User: What surface does this nanobody cover on its target, a nuclear transport factor 2 family protein from a Gammaproteobacteria bacterium?

Target: MSRTSDIAEVRSIIEKYIQGSGTGDAELLRSIFHKDAVMMGAMGDDSMEGTPEPFFKMVDDAPPLLDSGADYLAEIVDIQVFGKAAIATLSEEGFFGMGFVDSFHLLNTDGEWKITSKVFNRD

Starting nanobody: QVQLQESGGGLVQAGGSLRLSCAASGSISRIKFVGWYRQAPGKQRELVAVIDDGGTNYADSVKGRFTISRDNAKNTVYLQMDSLRPEDTAVYYCNAILSYSEMELYWGQGTQVTVSS

Backbone model:
């Protein structure tokens, strides 16, 4: 019973990422990221390298995407579960007017899935 | 210390044009990302246009009428607003990201645009 539910649980975590981004809910975003999570990404020739904390602050400081005319849309491209580890891929548009492809790694600790890393590329 | 300052707002008749500027000053390198937002009385801020190294994007309500551009030598981003309508009346704000490593947003103080019918 728990094997097929693992994919659904990972999907639920990524859906909370989408919801948190769209509604400007930094608390929700903090709840789905592991405390030691990392966030890395390419912004053209530049990069973001570090933890998710700057991302959480930005979400908290900016107008919510869904209320700001940004036309935020996101689609889960892939989810793969490997026991207590998982990967997921998300395509986003309208994230502060930008598009991204995000790769996530997740870990299940004591029955709870958390995002341990996000690596992204600006379209 | 980095500061953003908007300018170029004012009163204009419907059909007219304005050019807003968002100038960055202080100890900065090149501006990485700039967004323009607007806020009408009693409404939330809404995104109008963005520019970064990957290009530009616009809200549907302003496409074809507004153009965002930048002058990296002056650390300044412009919003050219043509064919203005009364519903464009708002305080216009710019924000900027100067370093993606820290993802810190800087906001300007805002400039009023009023479009009379």
């Amino acid at each position: 019973m728990s094997r097929t539910s693992d994919i659904a649980e990972v999907r639920s975590i990524i859906e909370k990422y989408i919801q948190g981004s769209g509604t400007g809910d930094a608390e929700l975003l903090r709840s789905i990221f592991h405390k030691d999570a990392v966030m890395m990404g390419a912004m053209g020739d530049d990069s973001m390298e570090g933890t998710p904390e700057p991302f959480f602050k930005m979400v908290d400081d900016a107008p919510p995407l869904l209320d700001s005319g940004a036309d935020y849309l996101a689609e889960i491209v892939d989810i793969q579960v490997f026991g207590k580890a998982a990967i997921a891929t998300l395509s986003e548009e309208g994230f502060f007017g930008m598009g991204f492809v995000d790769s996530f790694h997740l870990l299940n600790t004591d029955g709870e899935w958390k995002i341990t890393s996000k690596v992204f590329n600006r379209d | 210390q980095v500061q953003l300052q908007e300018s170029g707002g004012g009163l204009v008749q419907a059909g007219g044009s304005l050019r807003l500027s968002c100038a960055a000053s202080g100890s900065i390198s090149r501006i990485k990302f700039v967004g323009w937002y607007r806020q009408a009385p009693g409404k939330q801020r809404e995104l109008v246009a963005v520019i970064d190294d990957g290009g530009t994007n616009y809200a549907d309500s302003v496409k074809g009428r507004f153009t965002i551009s930048r002058d990296n030598a002056k650390n300044t981003v412009y919003l050219q607003m043509d064919s203005l309508r009364p519903e464009d009346t708002a305080v216009y704000y710019c924000n900027a990201i100067l370093s993606y490593s820290e993802m810190e947003l800087y906001w300007g103080q805002g400039t009023q645009v009023t479009v009379s019918s």

Expert: It covers a methionine-rich patch: the target's strand residues Met43, Met48 and Met98, helix residues Pro54 and Met58, and nearby loops, with charges at Asp46 and Arg122. All structures and binding changes here come from computation, not experiment. Numbering is sequential along each chain.

User: Does Lys32Gln/Gly55Ala/Tyr100Val give the binder better affinity than it starts with?

Expert: No, poorer predicted affinity. Binder Lys32 in CDR1 forms a salt bridge with target Asp46, and Tyr100 in CDR3 lies against target Met43 and Asp46, while Gly55 hardly participates. The variant has no reliable placement, perhaps because glutamine lacks the charge and valine the reach.

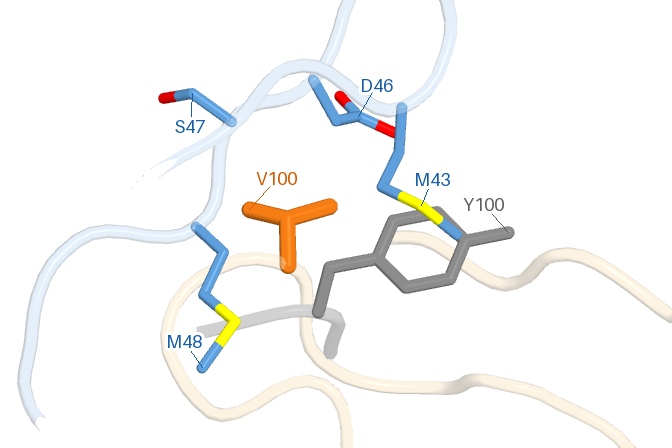
Tyr100Val near target Met43, Asp46, Ser47 and Met48, with the old side chain gray, the new orange and target residues blue. These views use one predicted model apiece and draw its polar contacts as dashes; the text counts only contacts that most of the models share.

User: By your best estimate, does Phe33Tyr/Ser101Asn strengthen, weaken or preserve binding?

Expert: Strengthens, by this estimate, making it the best design so far. In CDR1, Tyr33 keeps phenylalanine's contact with target Met98, adds one with Phe96 and hydrogen-bonds to that residue's backbone. In CDR3, Asn101 bonds to the backbone of target Glu49, where serine had no lasting contact. Either could explain the gain.

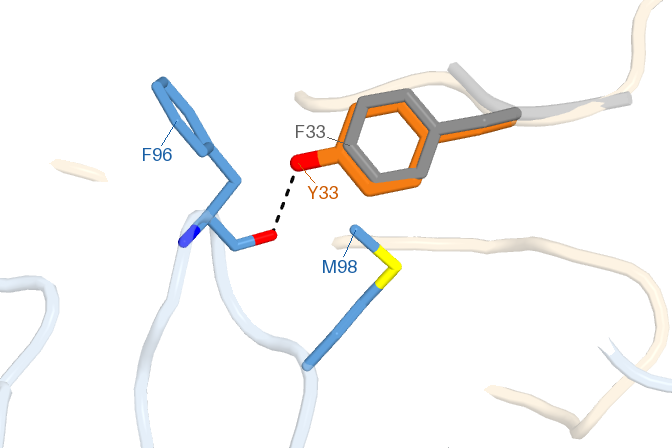
Phe33Tyr beside target Phe96 and Met98.

User: What is the expected outcome of Tyr33Met/Glu102Met on that design?

Expert: Probably greatly diminished binding, with no dependable docked structure. Binder Glu102 only grazes target Pro54, so I suspect position 33, where a flexible chain replaces the ring and hydroxyl that meet target Phe96 and Met98.

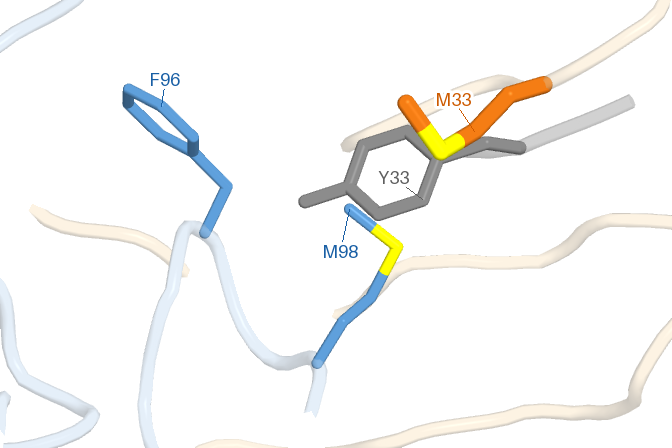
Tyr33Met beside target Phe96 and Met98.

User: Claim: Lys32Arg/Met103Leu and the best design so far bind about equally. True or false?

Expert: True, as predicted, so neither substitution is kept. Arginine preserves the salt bridge to target Asp46. In CDR3, Leu103 retains methionine's contacts with target Met48, Pro54 and Met58 and adds Phe55, but binder framework Leu47 loses target Ser68 and Ala70.

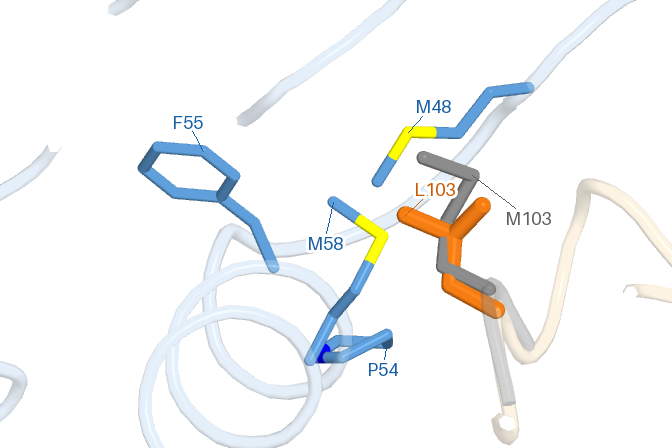
Met103Leu among target Met48, Pro54, Phe55 and Met58.

User: Does Tyr33Phe/Tyr100Phe/Met103Trp reduce the binder's hold?

Expert: Yes, the predicted hold is greatly reduced, and the model cannot place the binder with confidence. Both tyrosines lose their hydroxyls, including the one that presumably bonds to target Phe96. Tryptophan may also be too bulky for the spot between target Met48 and Met58.

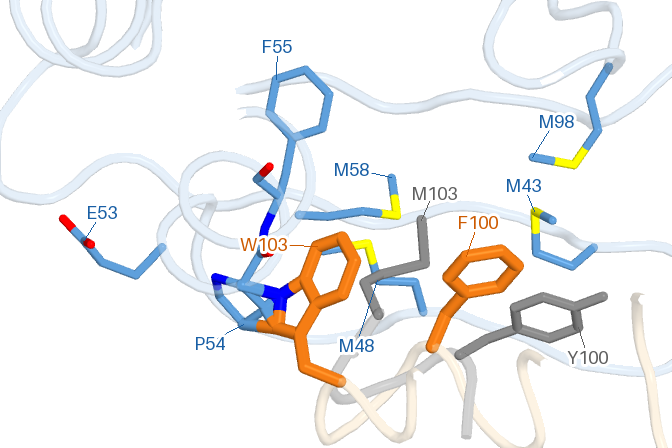
Met103Trp and Tyr100Phe near target Met43, Met48, Pro54, Phe55 and Met58.

User: Does Ile31Leu/Tyr33Phe give better affinity than the best design so far?

Expert: No, about equal predicted affinity, and it is set aside. Binder position 31 stays out of contact. Phe33 still meets target Met98 but loses the Phe96 hydrogen bond. That bond thus seems dispensable, which points to positions 100 or 103 in the previous round.

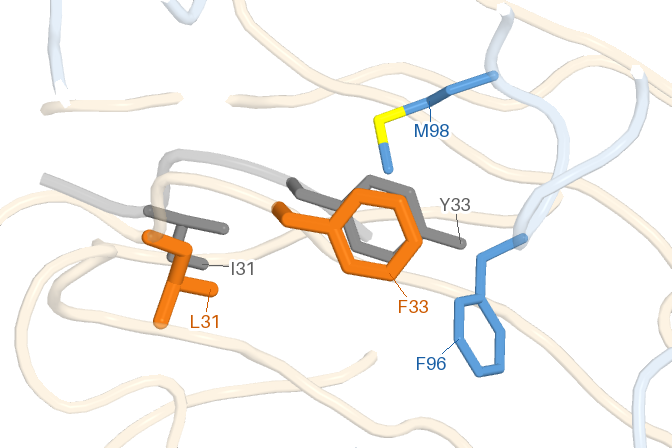
Tyr33Phe and Ile31Leu, with target Phe96 and Met98.

User: Would you estimate that Glu104Leu/Leu105Ser strengthens, weakens or preserves binding?

Expert: Preserves it, by this estimate; neither is adopted. Binder position 104 makes no stable contact either way. Serine only brushes target Met58, which Leu105 leaned on, but binder Tyr37 and Trp107 pick up target Leu65, possibly compensating.

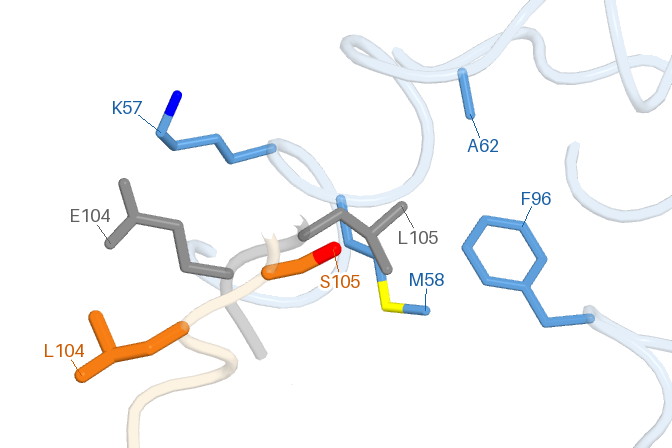
Leu105Ser and Glu104Leu, with target Lys57, Met58, Ala62 and Phe96.

User: What should we expect from Gly54Pro/Ile97Val/Leu105Ile?

Expert: Probably unchanged binding, so the best design so far stands. In CDR2, Pro54 meets target Gly44 and Arg122, which glycine scarcely reaches. Ile105 keeps target Met58 and adds Asp61, while Val97 loses a marginal touch on Met58. Lost binder framework contacts at Arg45 and Leu47 may offset the additions.

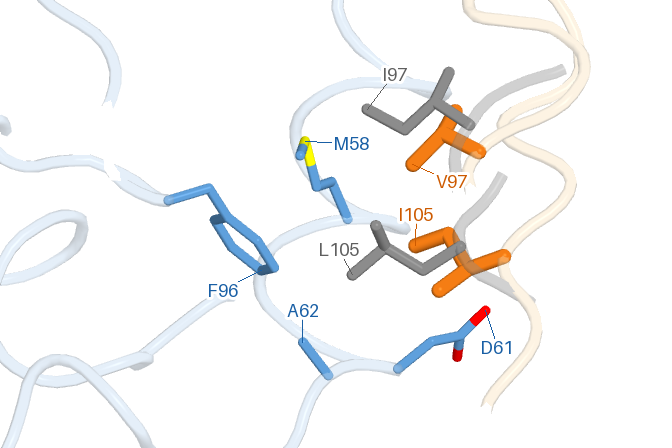
Leu105Ile and Ile97Val, with target Met58, Asp61, Ala62 and Phe96.

User: Claim: Asp52Leu/Tyr100Gly binds about as well as the best design so far. True or false?

Expert: False; it is predicted to bind far worse, with no trustworthy placement. Leucine cannot form the salt bridge from CDR2 Asp52 to target Arg122, and glycine removes the ring covering target Met43 and Asp46. Either loss could be responsible.

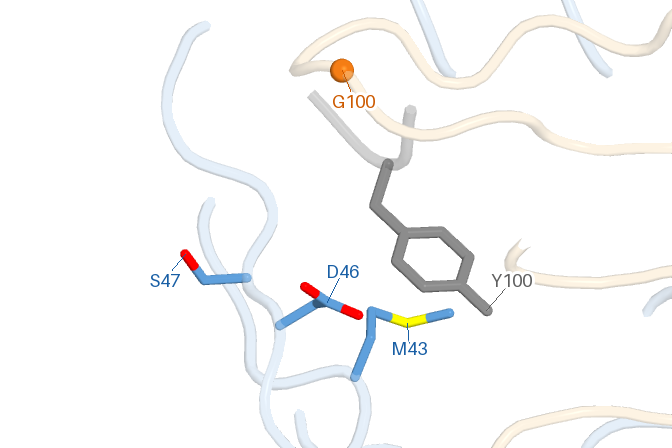
Tyr100Gly near target Met43, Asp46 and Ser47, with the variant laid onto the earlier design's pose.

User: Does Asp52Gly/Asn101Tyr loosen the hold?

Expert: Yes, sharply in the prediction, and the docking is uncertain. The charge facing target Arg122 disappears again, and a bulky ring replaces the asparagine bonded to target Glu49. Both replacements of Asp52 accompany large losses, suggesting its salt bridge matters, though neither is isolated.

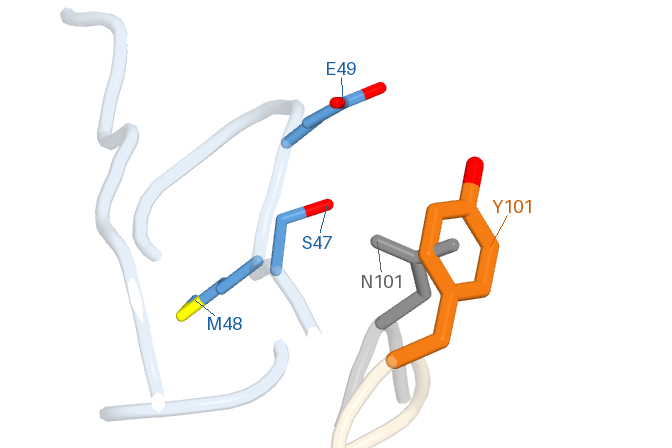
Asn101Tyr beside target Ser47, Met48 and Glu49.

User: Does Lys32Tyr/Tyr33Met improve affinity?

Expert: No, much poorer predicted affinity, without a credible bound structure. Binder position 32 gives up the positive charge paired with target Asp46, and position 33 loses its ring against target Met98. Methionine there has now featured in two large losses.

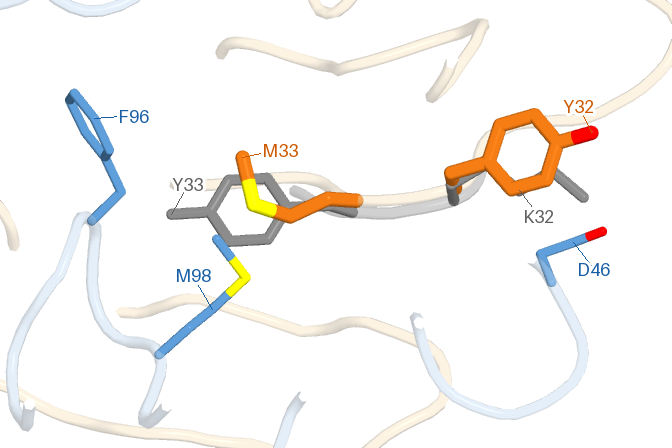
Lys32Tyr and Tyr33Met, with target Asp46, Phe96 and Met98.

User: What is your estimate for Tyr33Asn/Tyr100His: stronger, weaker or preserved binding?

Expert: Much weaker, by this estimate. Asn33 still bonds to the backbone of target Phe96 but no longer nestles against Phe96 or Met98. His100 leaves target Met43 and Asp46 and just skims Ser47 and Met48, and binder Asn101 loses its hydrogen bond. Apparently the bond at 33 cannot make up for losing both tyrosine rings.

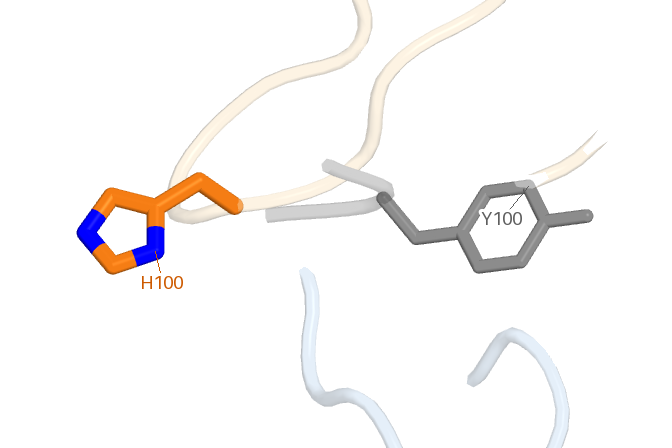
Tyr100His, with the old binder laid onto the new pose and no target residue near enough to draw.

User: What is the expected outcome of Met103Leu/Leu105Phe?

Expert: Probably improved binding, and this becomes the best design so far. Leu103 again adds target Phe55, while Phe105 extends beyond leucine's contact with target Met58 to Lys57 and Asp61. Leu103 brought no gain alongside Lys32Arg, so the larger ring on this helix may be what helps, alone or in combination.

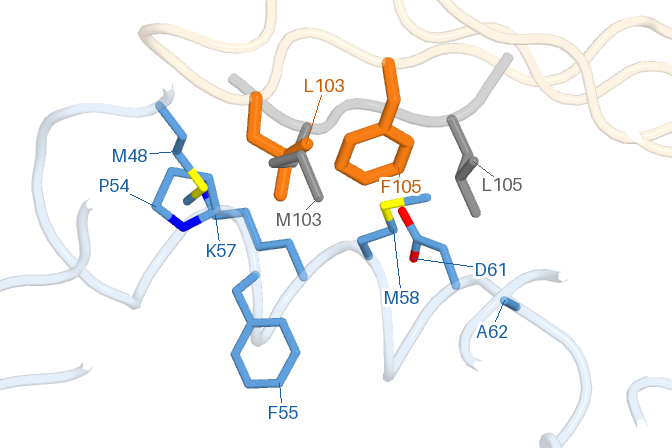
Met103Leu and Leu105Phe against target Met48, Pro54, Phe55, Lys57, Met58 and Asp61.

User: Claim: Leu103Gln/Phe105Trp binds about as well as that design. True or false?

Expert: True, according to the prediction, and it is not carried forward. Polar Gln103 keeps only target Pro54 among leucine's partners. Trp105 spreads over target Pro54, Lys57 and Met58, perhaps making up the difference.

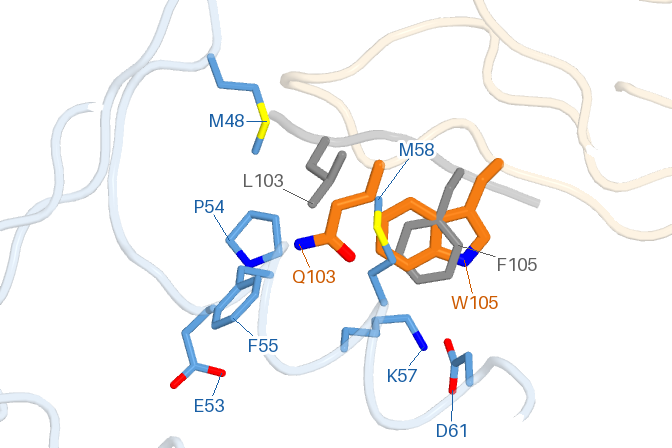
Phe105Trp and Leu103Gln near target Met48, Pro54, Phe55, Lys57 and Met58.

User: Does Ser29Leu/Gly54Val/Glu102Thr reduce the hold?

Expert: No, the predicted hold becomes firmer, giving a new best design so far. Val54 rests against target Arg122, which glycine hardly touches. Leu29 stays out of contact, and Thr102 grazes target Pro54 as glutamate did. Valine is a plausible contributor, but proline also reached Arg122 without a net gain, so the contacts leave the cause open.

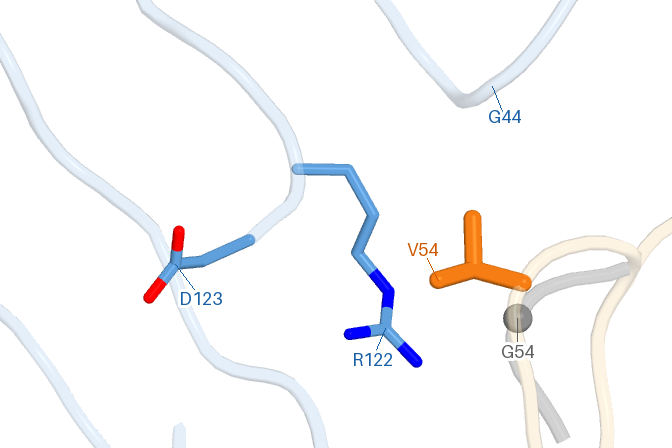
Gly54Val beside target Gly44, Arg122 and Asp123.

User: Does Arg30Pro/Asp53Ser/Ser99Asp give better affinity than that?

Expert: No, about equal predicted affinity, so none is retained. None of the three original binder residues holds a steady contact in this design. Afterward, only Ser53 even brushes the target, at Met43, Gly44 and Asp45.

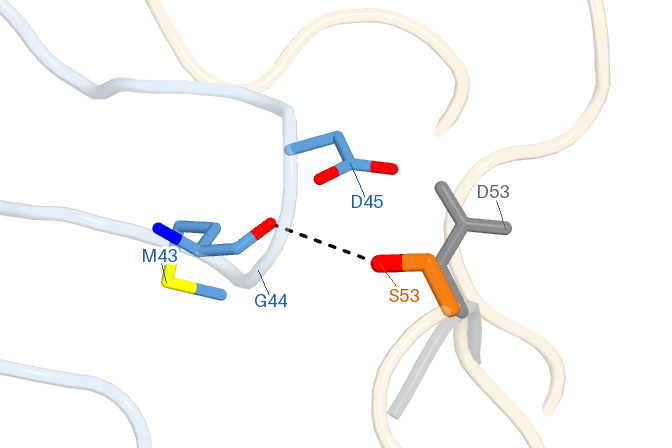
Asp53Ser near target Met43, Gly44 and Asp45.

User: By your estimate, does Val54Ser/Gly55Asn/Phe105Leu strengthen, weaken or preserve binding?

Expert: Weakens, by this estimate, so it is dropped. Ser54 loses valine's contact with target Arg122. Leu105 keeps target Met58 and Ala62 but trades Phe96, which Phe105 by now reaches, for Asp61. Asn55 gains a hydrogen bond to the backbone of target Asp123, seemingly too little to offset the lost nonpolar contact.

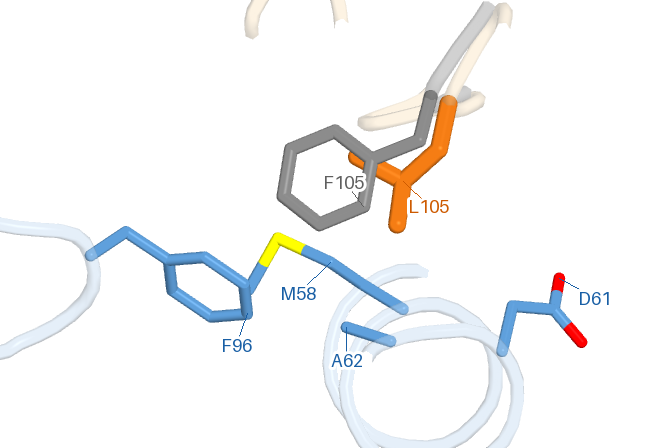
Phe105Leu among target Met58, Asp61, Ala62 and Phe96.

User: Which design is best overall?

Expert: The one carrying Ser29Leu/Phe33Tyr/Gly54Val/Ser101Asn/Glu102Thr/Met103Leu/Leu105Phe. It has a confidently modelled interface and is predicted to bind far better than the start.

Its sequence: QVQLQESGGGLVQAGGSLRLSCAASGSILRIKYVGWYRQAPGKQRELVAVIDDVGTNYADSVKGRFTISRDNAKNTVYLQMDSLRPEDTAVYYCNAILSYNTLEFYWGQGTQVTVSS

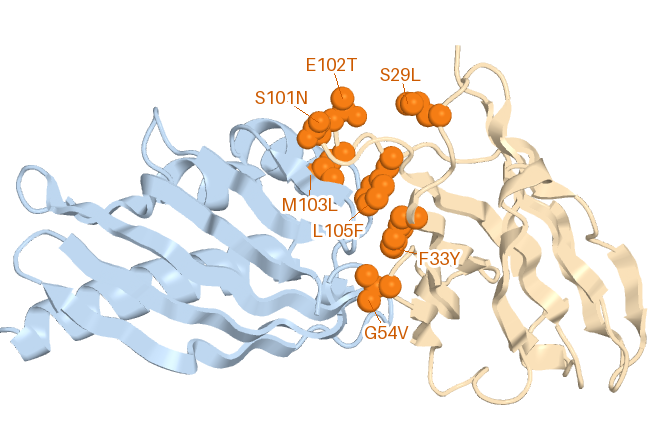
The final complex, with the target pale blue, the binder pale orange and side chains that differ from the start as orange spheres.

User: What does this target want from a binder?

Expert: The predictions favor nonpolar coverage of its methionines, flanked by two salt bridges, though substitutions always come in groups, so individual roles are inferred. On the binder, that means lysine or arginine at 32 for target Asp46, aspartate at 52 for Arg122, tyrosine or phenylalanine at 33 against Met98, and tyrosine at 100 over Met43, Asp46 and Met48.

They also favor binder Asn101 bonding to the target's Glu49 backbone, Val54 against Arg122, and leucine at 103 with an aromatic ring at 105 around Met58. Framework Leu47 and Trp107 cover the target's loop at Ser68 and Pro63.

Avoid removing either charge, dropping the ring at 33 or replacing Tyr100, since every variant that does so is predicted to bind worse. Tryptophan at 103 and tyrosine at 101 are also suspect.